Editing a nanobody against a SocA-like antitoxin protein

The target is an antitoxin SocA-like Panacea domain-containing protein from Chitinophagaceae.

Target sequence: MDFPFNREKAINAMLHICNSLGGTWDKYSLLKILYFAEQKHLAKYGRPITGDNIVAMEYGPVPSISYDEVKYSKVNPHFFSITDNIVTAKSIADLDLLSASDLECLNESIEENKHLSFGDLKAKSHDKAYNWTIQNLGENQTIPYIEIAKAIGATNEMIEFIRLTSENFNFTFNEKHDW

Starting nanobody, numbered sequentially along the chain: QVQLVESGGGSVQAGGSLRLSCAASGNILRILFAGWFRQAPGKEREGVAALNALDGATYYADSVKGRFTVSLDNAKNTVYLQMNSLKPEDTALYYCAAILLIRDSTTGRPVVKKYWGQGTQVTVSA

Predicted starting complex, target first:
């Protein structure tokens, strides 16, 4: 099962995080809260929220396409504006574009992480999935979803579920599918 | 002892409807994920529809979106494919596949395994 990046979900997940935190938030802390929500959703439901490529960067795991979307807002501020690494949401998230399970995991991550400094979030995000990726694949490589699920303590049954959906239901989506 | 048994295939004229069923039997604790695949003569097997029973998410190939609906009846351990507005290009052998939580007969513990059905033929005439 391929999980292609869903730009609408990613934008609205980030808007929802910002909206929940007063409308303005540090760029790096925002992306860490998104990463931790992705972890929860993988461990509970066996799929990502956004389908982003999570990359093992110097400051920890980064949802890389979402990171680029926020960076691009400096020149094209449709959904966000950004000044000195401070992101401001320009609209309210369209929650109809997020599933109930997406919102559950986003809200849990927001609540758990809203009081942590970026330094604390950074340290927390250097988890077993990050370390496994550095040791086995190298820096700036994609962190496999299965390692992310393991790092947050997913059950052996969930790990096998993720493996089987990846290997055995791997059918090709057409270029225009919008699941 | 665990089996997936498809039913509901057959012949129908273009524009018609069919409902496929896939019943999971044996020592099953839960259906976790189910999918429908099809293979036409001379073609590769392709995914048609799938359902993640953990979060209720459904997935459809573009060629069937809006015409086909996948659903699950947990009480009957049965997965359905409702096929509406059928076209001759939907003619294929249709397979059910599922990821099941079962009780291992050797250890007595829950385990996750994948199963395939044997397939049911769908033929759509012009």
């Amino acid at each position: 099962m391929d999980f292609p990046f869903n730009r609408e979900k990613a934008i609205n997940a980030m808007l929802h995080i910002c909206n929940s935190l007063g409308g303005t938030w540090d760029k790096y802390s925002l992306l860490k809260i998104l990463y931790f929500a992705e972890q929860k959703h993988l461990a509970k439901y066996g799929r990502p929220i956004t389908g982003d490529n999570i990359v093992a960067m110097e400051y920890g795991p980064v949802p890389s396409i979402s990171y680029d979307e926020v960076k691009y807002s400096k020149v094209n501020p449709h959904f966000f504006s950004i000044t000195d690494n401070i992101v401001t949401a320009k609209s309210i998230a369209d929650l109809d574009l997020l599933s109930a399970s997406d919102l559950e995991c986003l809200n849990e991550s927001i609540e758990e992480n809203k009081h942590l400094s970026f330094g604390d979030l950074k340290a927390k995000s250097h988890d077993k999935a990050y370390n496994w990726t550095i040791q086995n694949l190298g820096e700036n490589q994609t962190i496999p979803y299965i390692e992310i699920a393991k790092a947050i303590g997913a059950t052996n049954e969930m790990i096998e579920f993720i493996r089987l959906t990846s290997e055995n239901f791997n059918f090709t989506f057409n270029e225009k599918h919008d699941w | 002892q665990v089996q997936l048994v498809e039913s509901g295939g057959g012949s129908v004229q273009a524009g018609g409807s069919l409902r496929l069923s896939c019943a999971a039997s044996g020592n099953i604790l839960r259906i976790l994920f189910a999918g429908w695949f099809r293979q036409a003569p001379g073609k590769e097997r392709e995914g048609v529809a799938a359902l993640n029973a953990l979060d209720g998410a459904t997935y459809y190939a573009d060629s069937v979106k809006g015409r086909f609906t996948v659903s699950l009846d947990n009480a009957k351990n049965t997965v359905y494919l409702q096929m509406n507005s059928l076209k001759p290009e939907d003619t294929a052998l249709y397979y059910c596949a599922a990821i099941l939580l079962i009780r291992d007969s050797t250890t007595g513990r829950p385990v996750v395994k994948k199963y395939w059905g044997q397939g049911t033929q769908v033929t759509v005439s012009a």

All structures and outcomes here are computer predictions, not laboratory measurements.

Round 1. What does valine in place of the nanobody's Tyr59 do? This CDR2 tyrosine lies against target Met1, Phe173 and Trp179.

Result: Predicted affinity is higher, and this becomes the running best. Valine keeps only Phe173. Elsewhere, nanobody Asp55 gains a hydrogen bond to target Ser101, while nanobody Lys114 leaves target Leu164. The contacts do not clearly explain the gain.

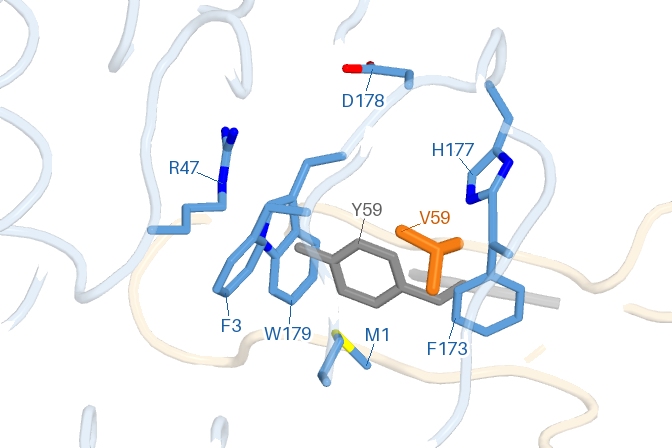
Valine in place of Tyr59 near target Met1, Phe173 and Trp179, with the old side chain gray, the new orange and target residues blue. Only one of the repeated predictions is pictured each time, with dashes for its possible hydrogen bonds; the text goes by what most predictions agree on, which may be fewer bonds.

Round 2. How about aspartate in place of Leu54 (CDR2) and valine in place of Ile99 (CDR3)? The leucine touches target Tyr45, Met158 and Phe161; the isoleucine touches Phe161, Leu164, Thr165 and Phe169.

Result: A large predicted loss, with no reliable placement on the target. Adding charge against this oily surface or shortening a side chain could each be costly. The running best stays.

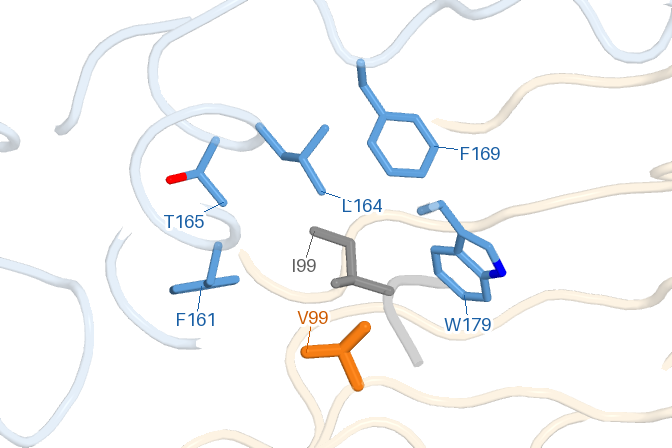
Valine in place of Ile99, with target Phe161, Leu164, Thr165 and Phe169.

Round 3. What follows from valine in place of Pro110, a CDR3 residue that only grazes target Glu157?

Result: The calculation strongly disfavors it, and it is dropped. Valine still grazes Glu157, but the nanobody shifts: its Phe33 loses target Met1, its Phe37 loses Phe169, and its Asp55 loses Ser101. Proline's rigid ring may hold the loop in shape.

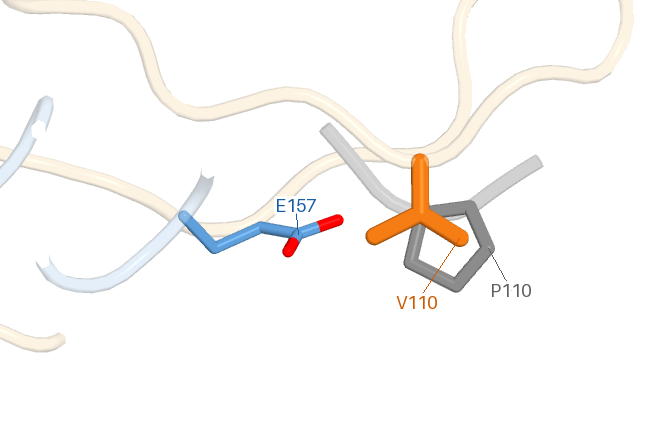
Valine in place of Pro110, with target Glu157.

Round 4. What about tryptophan in place of Phe33 (CDR1) and serine in place of Asp55 (CDR2)? The phenylalanine meets target Met1, Phe161 and Phe169. The aspartate rests on Tyr45, forms a salt bridge with Arg47 and hydrogen-bonds to Ser101.

Result: The variant is a much poorer predicted binder, uncertainly positioned, and is discarded. Crowding by the larger ring or loss of the charge pair might be responsible.

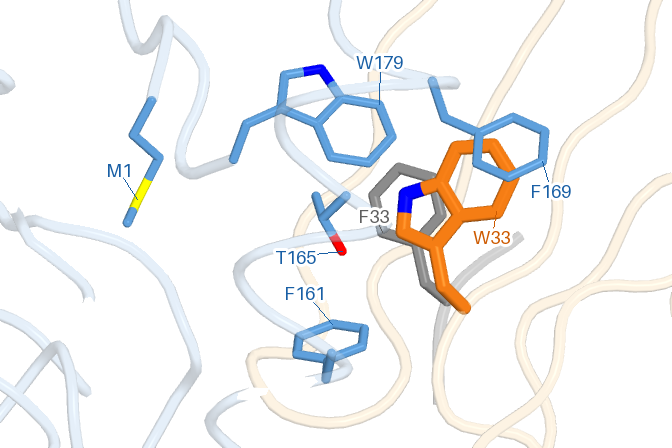
Tryptophan in place of Phe33, with target Met1, Phe161 and Phe169.

Round 5. What comes of glycine in place of Asn52, methionine in place of Leu54 and arginine in place of Lys114? The CDR2 asparagine hydrogen-bonds to target Tyr45's backbone, the leucine covers Tyr45, Met158 and Phe161, and the CDR3 lysine touches Asn168 and Phe169.

Result: Predicted affinity is far lower, no dependable complex emerges, and nothing is kept. Glycine cannot make a side-chain hydrogen bond, though any of these edits could contribute.

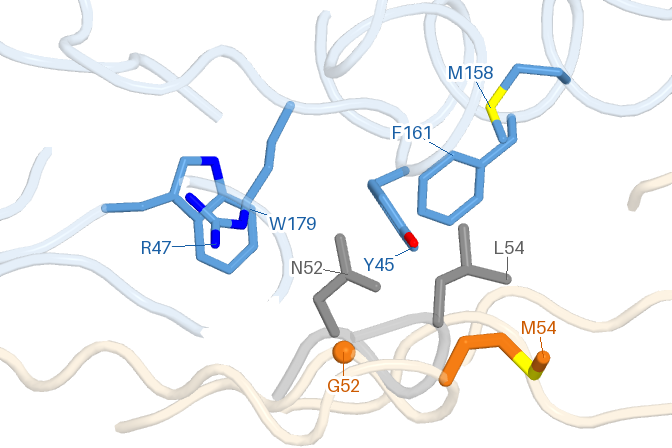
Glycine in place of Asn52 and methionine in place of Leu54, overlaid on the earlier pose near target Tyr45, Met158 and Phe161.

Round 6. How do asparagine in place of Thr58, tryptophan in place of Val59 and tyrosine in place of Ile99 fare? The CDR2 threonine brushes target Asp178, the valine touches Phe173, and the isoleucine sits among Phe161, Leu164, Thr165 and Phe169.

Result: The predicted effect is strongly negative and the binding mode unresolved, so the running best stands. Tyrosine may not fit isoleucine's space, but its effect is not isolated.

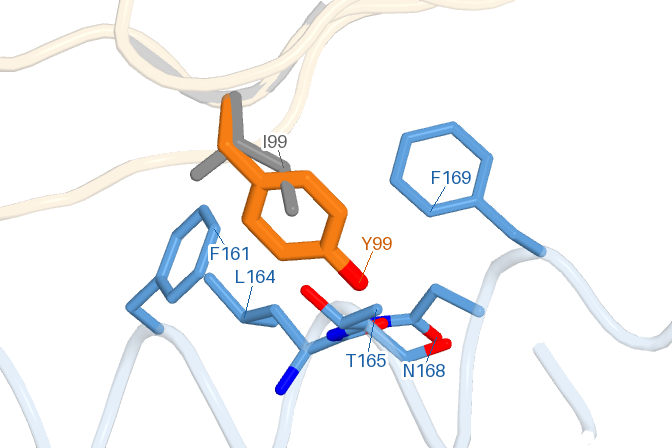
Tyrosine in place of Ile99, overlaid on the earlier pose near target Phe161, Leu164 and Phe169.

Round 7. What about aspartate in place of Leu32 (CDR1), proline in place of Phe33 and alanine in place of Leu54? All three original residues touch target Phe161.

Result: This set is heavily disfavored by the calculation, lacks a trustworthy placement and is dropped. Together the edits probably strip Phe161 of much of its hydrophobic cover.

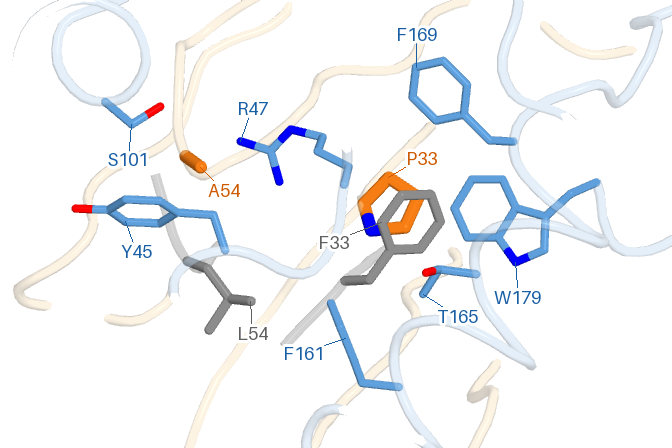
Proline in place of Phe33 and alanine in place of Leu54, with target Tyr45, Phe161 and Phe169.

Round 8. What does histidine in place of Asp55 do alone? The aspartate engages target Tyr45, Arg47 and Ser101.

Result: Predicted affinity is much lower, with no convincing arrangement, and aspartate stays. Histidine is bulkier and offers Arg47 no negative charge, which likely matters.

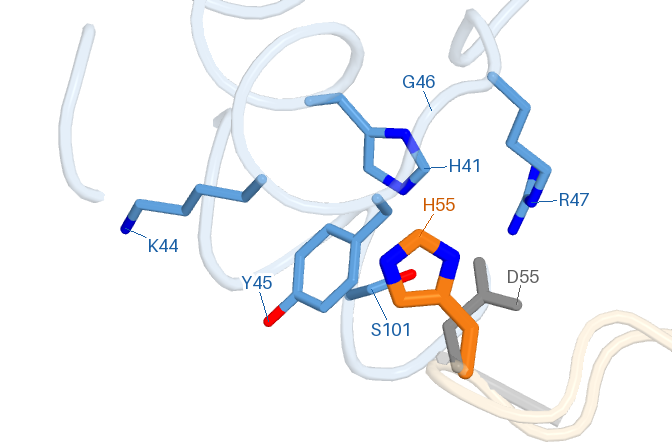
Histidine in place of Asp55, overlaid on the earlier pose near target Tyr45, Arg47 and Ser101.

Round 9. What happens with glutamate in place of Asp55, phenylalanine in place of Ile99 and histidine in place of Val112? The aspartate pairs with target Arg47, the isoleucine lies between Phe161 and Phe169, and the CDR3 valine touches Glu157 and Glu160.

Result: The predicted loss is large, the placement uncertain and the set discarded. Glutamate preserves the charge, but every edit enlarges a contacting side chain, so crowding is plausible.

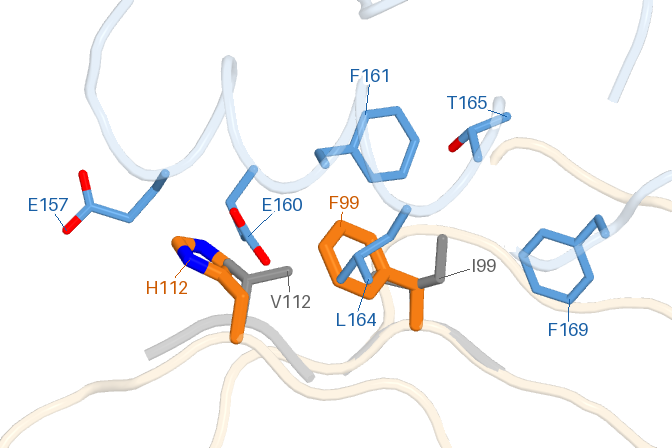
Phenylalanine in place of Ile99 and histidine in place of Val112, overlaid on the earlier pose near target Glu157, Glu160 and Phe161.

Round 10. How about tryptophan in place of Ile99 and valine in place of Lys113, both in CDR3? The isoleucine nestles against target Phe161, Leu164, Thr165 and Phe169; the lysine skims Leu164.

Result: This is a far poorer predicted binder with no settled position, and it is not kept. Position 99 may need isoleucine's particular shape, though it never changes alone.

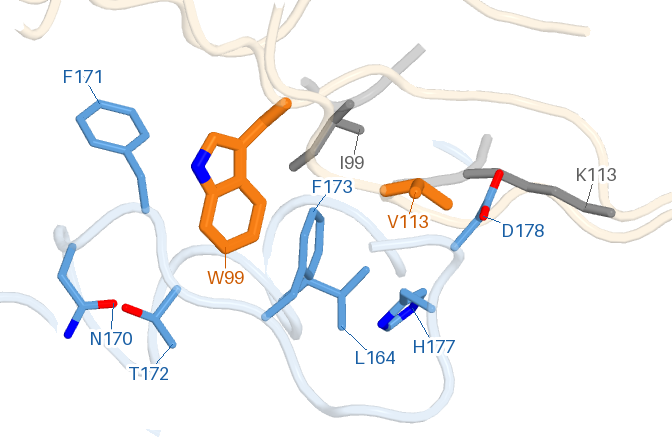
Tryptophan in place of Ile99 and valine in place of Lys113, with target Leu164, Phe171 and Phe173.

Round 11. What comes of lysine in place of Arg30, tyrosine in place of Val59 and aspartate in place of Lys114? The CDR1 arginine makes no lasting target contact, the valine meets target Phe173, and the lysine touches Asn168 and Phe169.

Result: The calculation favors this set, which becomes the running best. Lys30 also lacks a steady partner. The restored Tyr59 reaches target Met1, Phe173 and Glu175, while Asp114 touches Leu164, Asn168 and Phe169 and hydrogen-bonds to Asn168. Nanobody framework residue Phe37 gains target Phe173. The new hydrogen bond may help, but no edit can be credited separately.

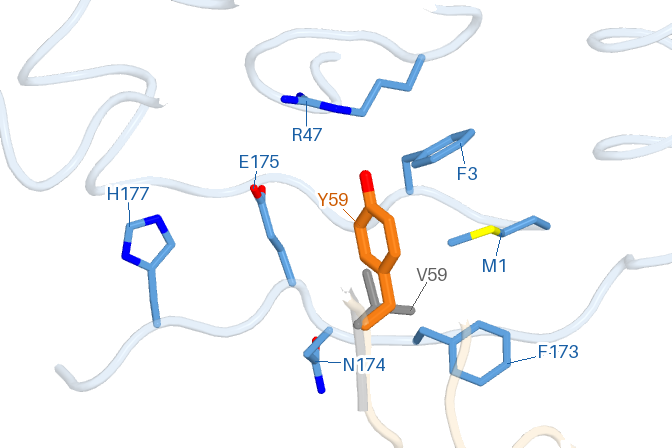
Tyrosine in place of Val59, with target Met1, Phe173 and Glu175.

Round 12. What about asparagine in place of Leu32 and alanine in place of Asp55? The leucine touches target Phe161; the aspartate lies against Tyr45 and pairs with Arg47.

Result: The predicted effect is sharply negative, with no credible complex, and both edits are dropped. Losing a hydrophobic contact and a salt bridge could each hurt.

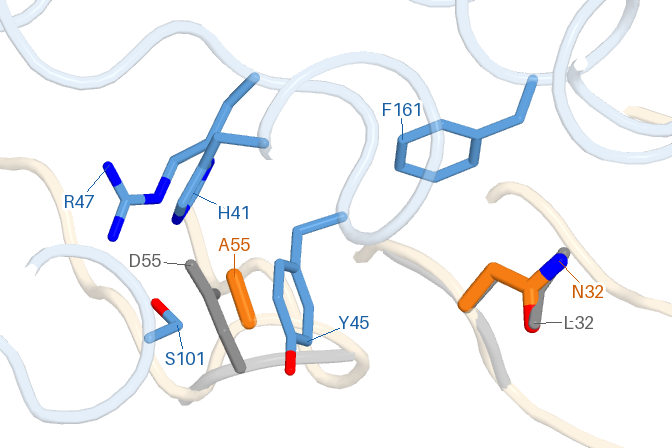
Asparagine in place of Leu32 and alanine in place of Asp55, overlaid on the earlier pose near target Tyr45, Arg47 and Phe161.

Round 13. How do glutamate in place of Ala57 and tryptophan in place of Tyr59 fare? The CDR2 alanine lightly touches target Arg47 and Glu175; the tyrosine meets Met1, Phe173 and Glu175.

Result: A predicted gain makes this the running best. Glu57 forms salt bridges with target Lys9 and Arg47, and Trp59 spreads across Met1, Phe3, Pro4, Arg47 and Phe173. Nanobody Ala50 gains target Phe171, while Phe37 loses Phe173 and Asp114 loses Leu164. Charge pairing and broader packing may both contribute. Tryptophan's acceptability here suggests that round 6 suffered from its other edits.

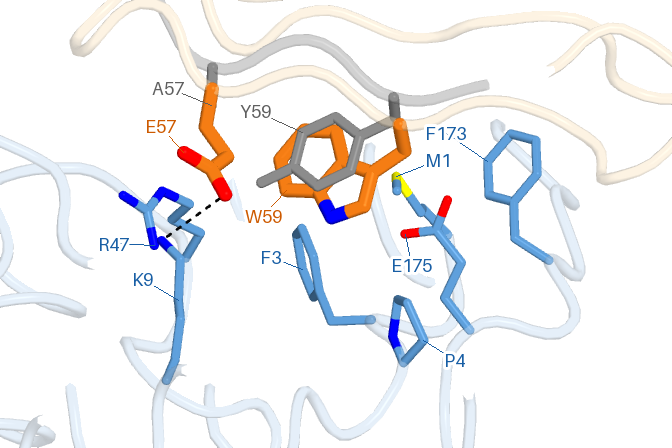
Glutamate in place of Ala57 and tryptophan in place of Tyr59, with target Met1, Phe3, Lys9, Arg47 and Phe173.

Round 14. What follows from leucine in place of Asp55, isoleucine in place of Leu101 and valine in place of Pro110? The aspartate engages target Tyr45, Arg47 and Ser101; the other two, in CDR3, graze Glu157.

Result: Predicted affinity is far lower, the placement unreliable and the set discarded. Removing either Asp55 or Pro110 is already costly alone, so both are suspects.

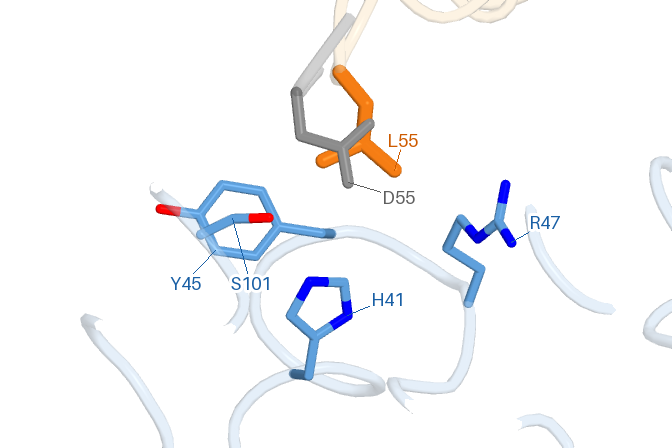
Leucine in place of Asp55, with target Tyr45, Arg47 and Ser101.

Round 15. What does serine in place of Asp55 do alone? The aspartate contacts target Tyr45, Arg47 and Ser101, now with nanobody Glu57 also pairing with Arg47.

Result: A large predicted loss leaves the running best unchanged. Serine finds no steady partner and the nanobody moves. Its Phe33 loses target Met1, its Glu57 loses the Lys9 salt bridge and packing against Arg47, and its Ala50 and Trp59 meet Trp179. Asp55 appears to anchor CDR2 in a way Glu57 cannot replace.

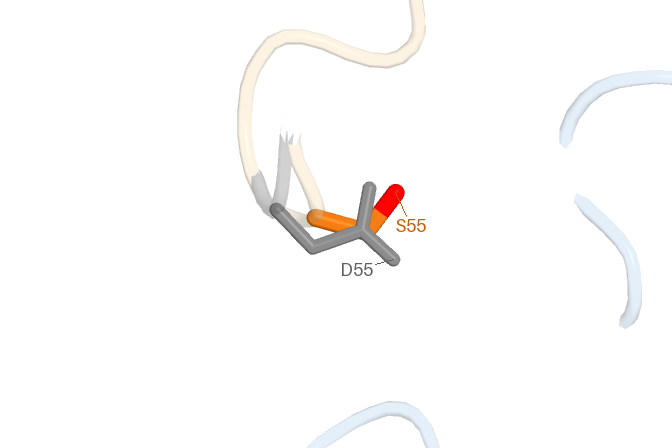
Serine in place of Asp55, with the earlier nanobody overlaid on the new pose and no target residues drawn.

The overall best comes from round 13 and carries Lys30, Glu57, Trp59 and Asp114. It is a far better predicted binder than the start, with a confidently modelled interface.

Final sequence: QVQLVESGGGSVQAGGSLRLSCAASGNILKILFAGWFRQAPGKEREGVAALNALDGETWYADSVKGRFTVSLDNAKNTVYLQMNSLKPEDTALYYCAAILLIRDSTTGRPVVKDYWGQGTQVTVSA

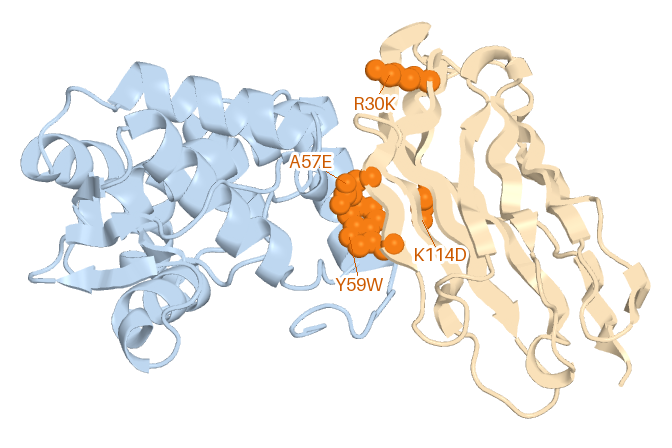
The final complex, with the target pale blue, the nanobody pale orange and side chains that differ from the start as orange spheres.

The predictions favor hydrophobic cover for target Phe161, Leu164, Phe169 and Phe171, supplied by nanobody Leu32, Phe33, Phe37, Leu54, Ile99 and Val112. They favor acids facing target Arg47 and Lys9: most clearly Asp55, joined by Glu57. Position 59 accepts several side chains, with tryptophan, introduced alongside Glu57, spanning target Met1, Phe3, Pro4 and Phe173. Nanobody Asn52 and Asp114 supply hydrogen bonds to the target's Tyr45 backbone and Asn168.

The calculations argue most directly against replacing Asp55 or Pro110. They also discourage resizing Ile99 or putting polar or smaller side chains against target Phe161, though that evidence comes only from combined edits.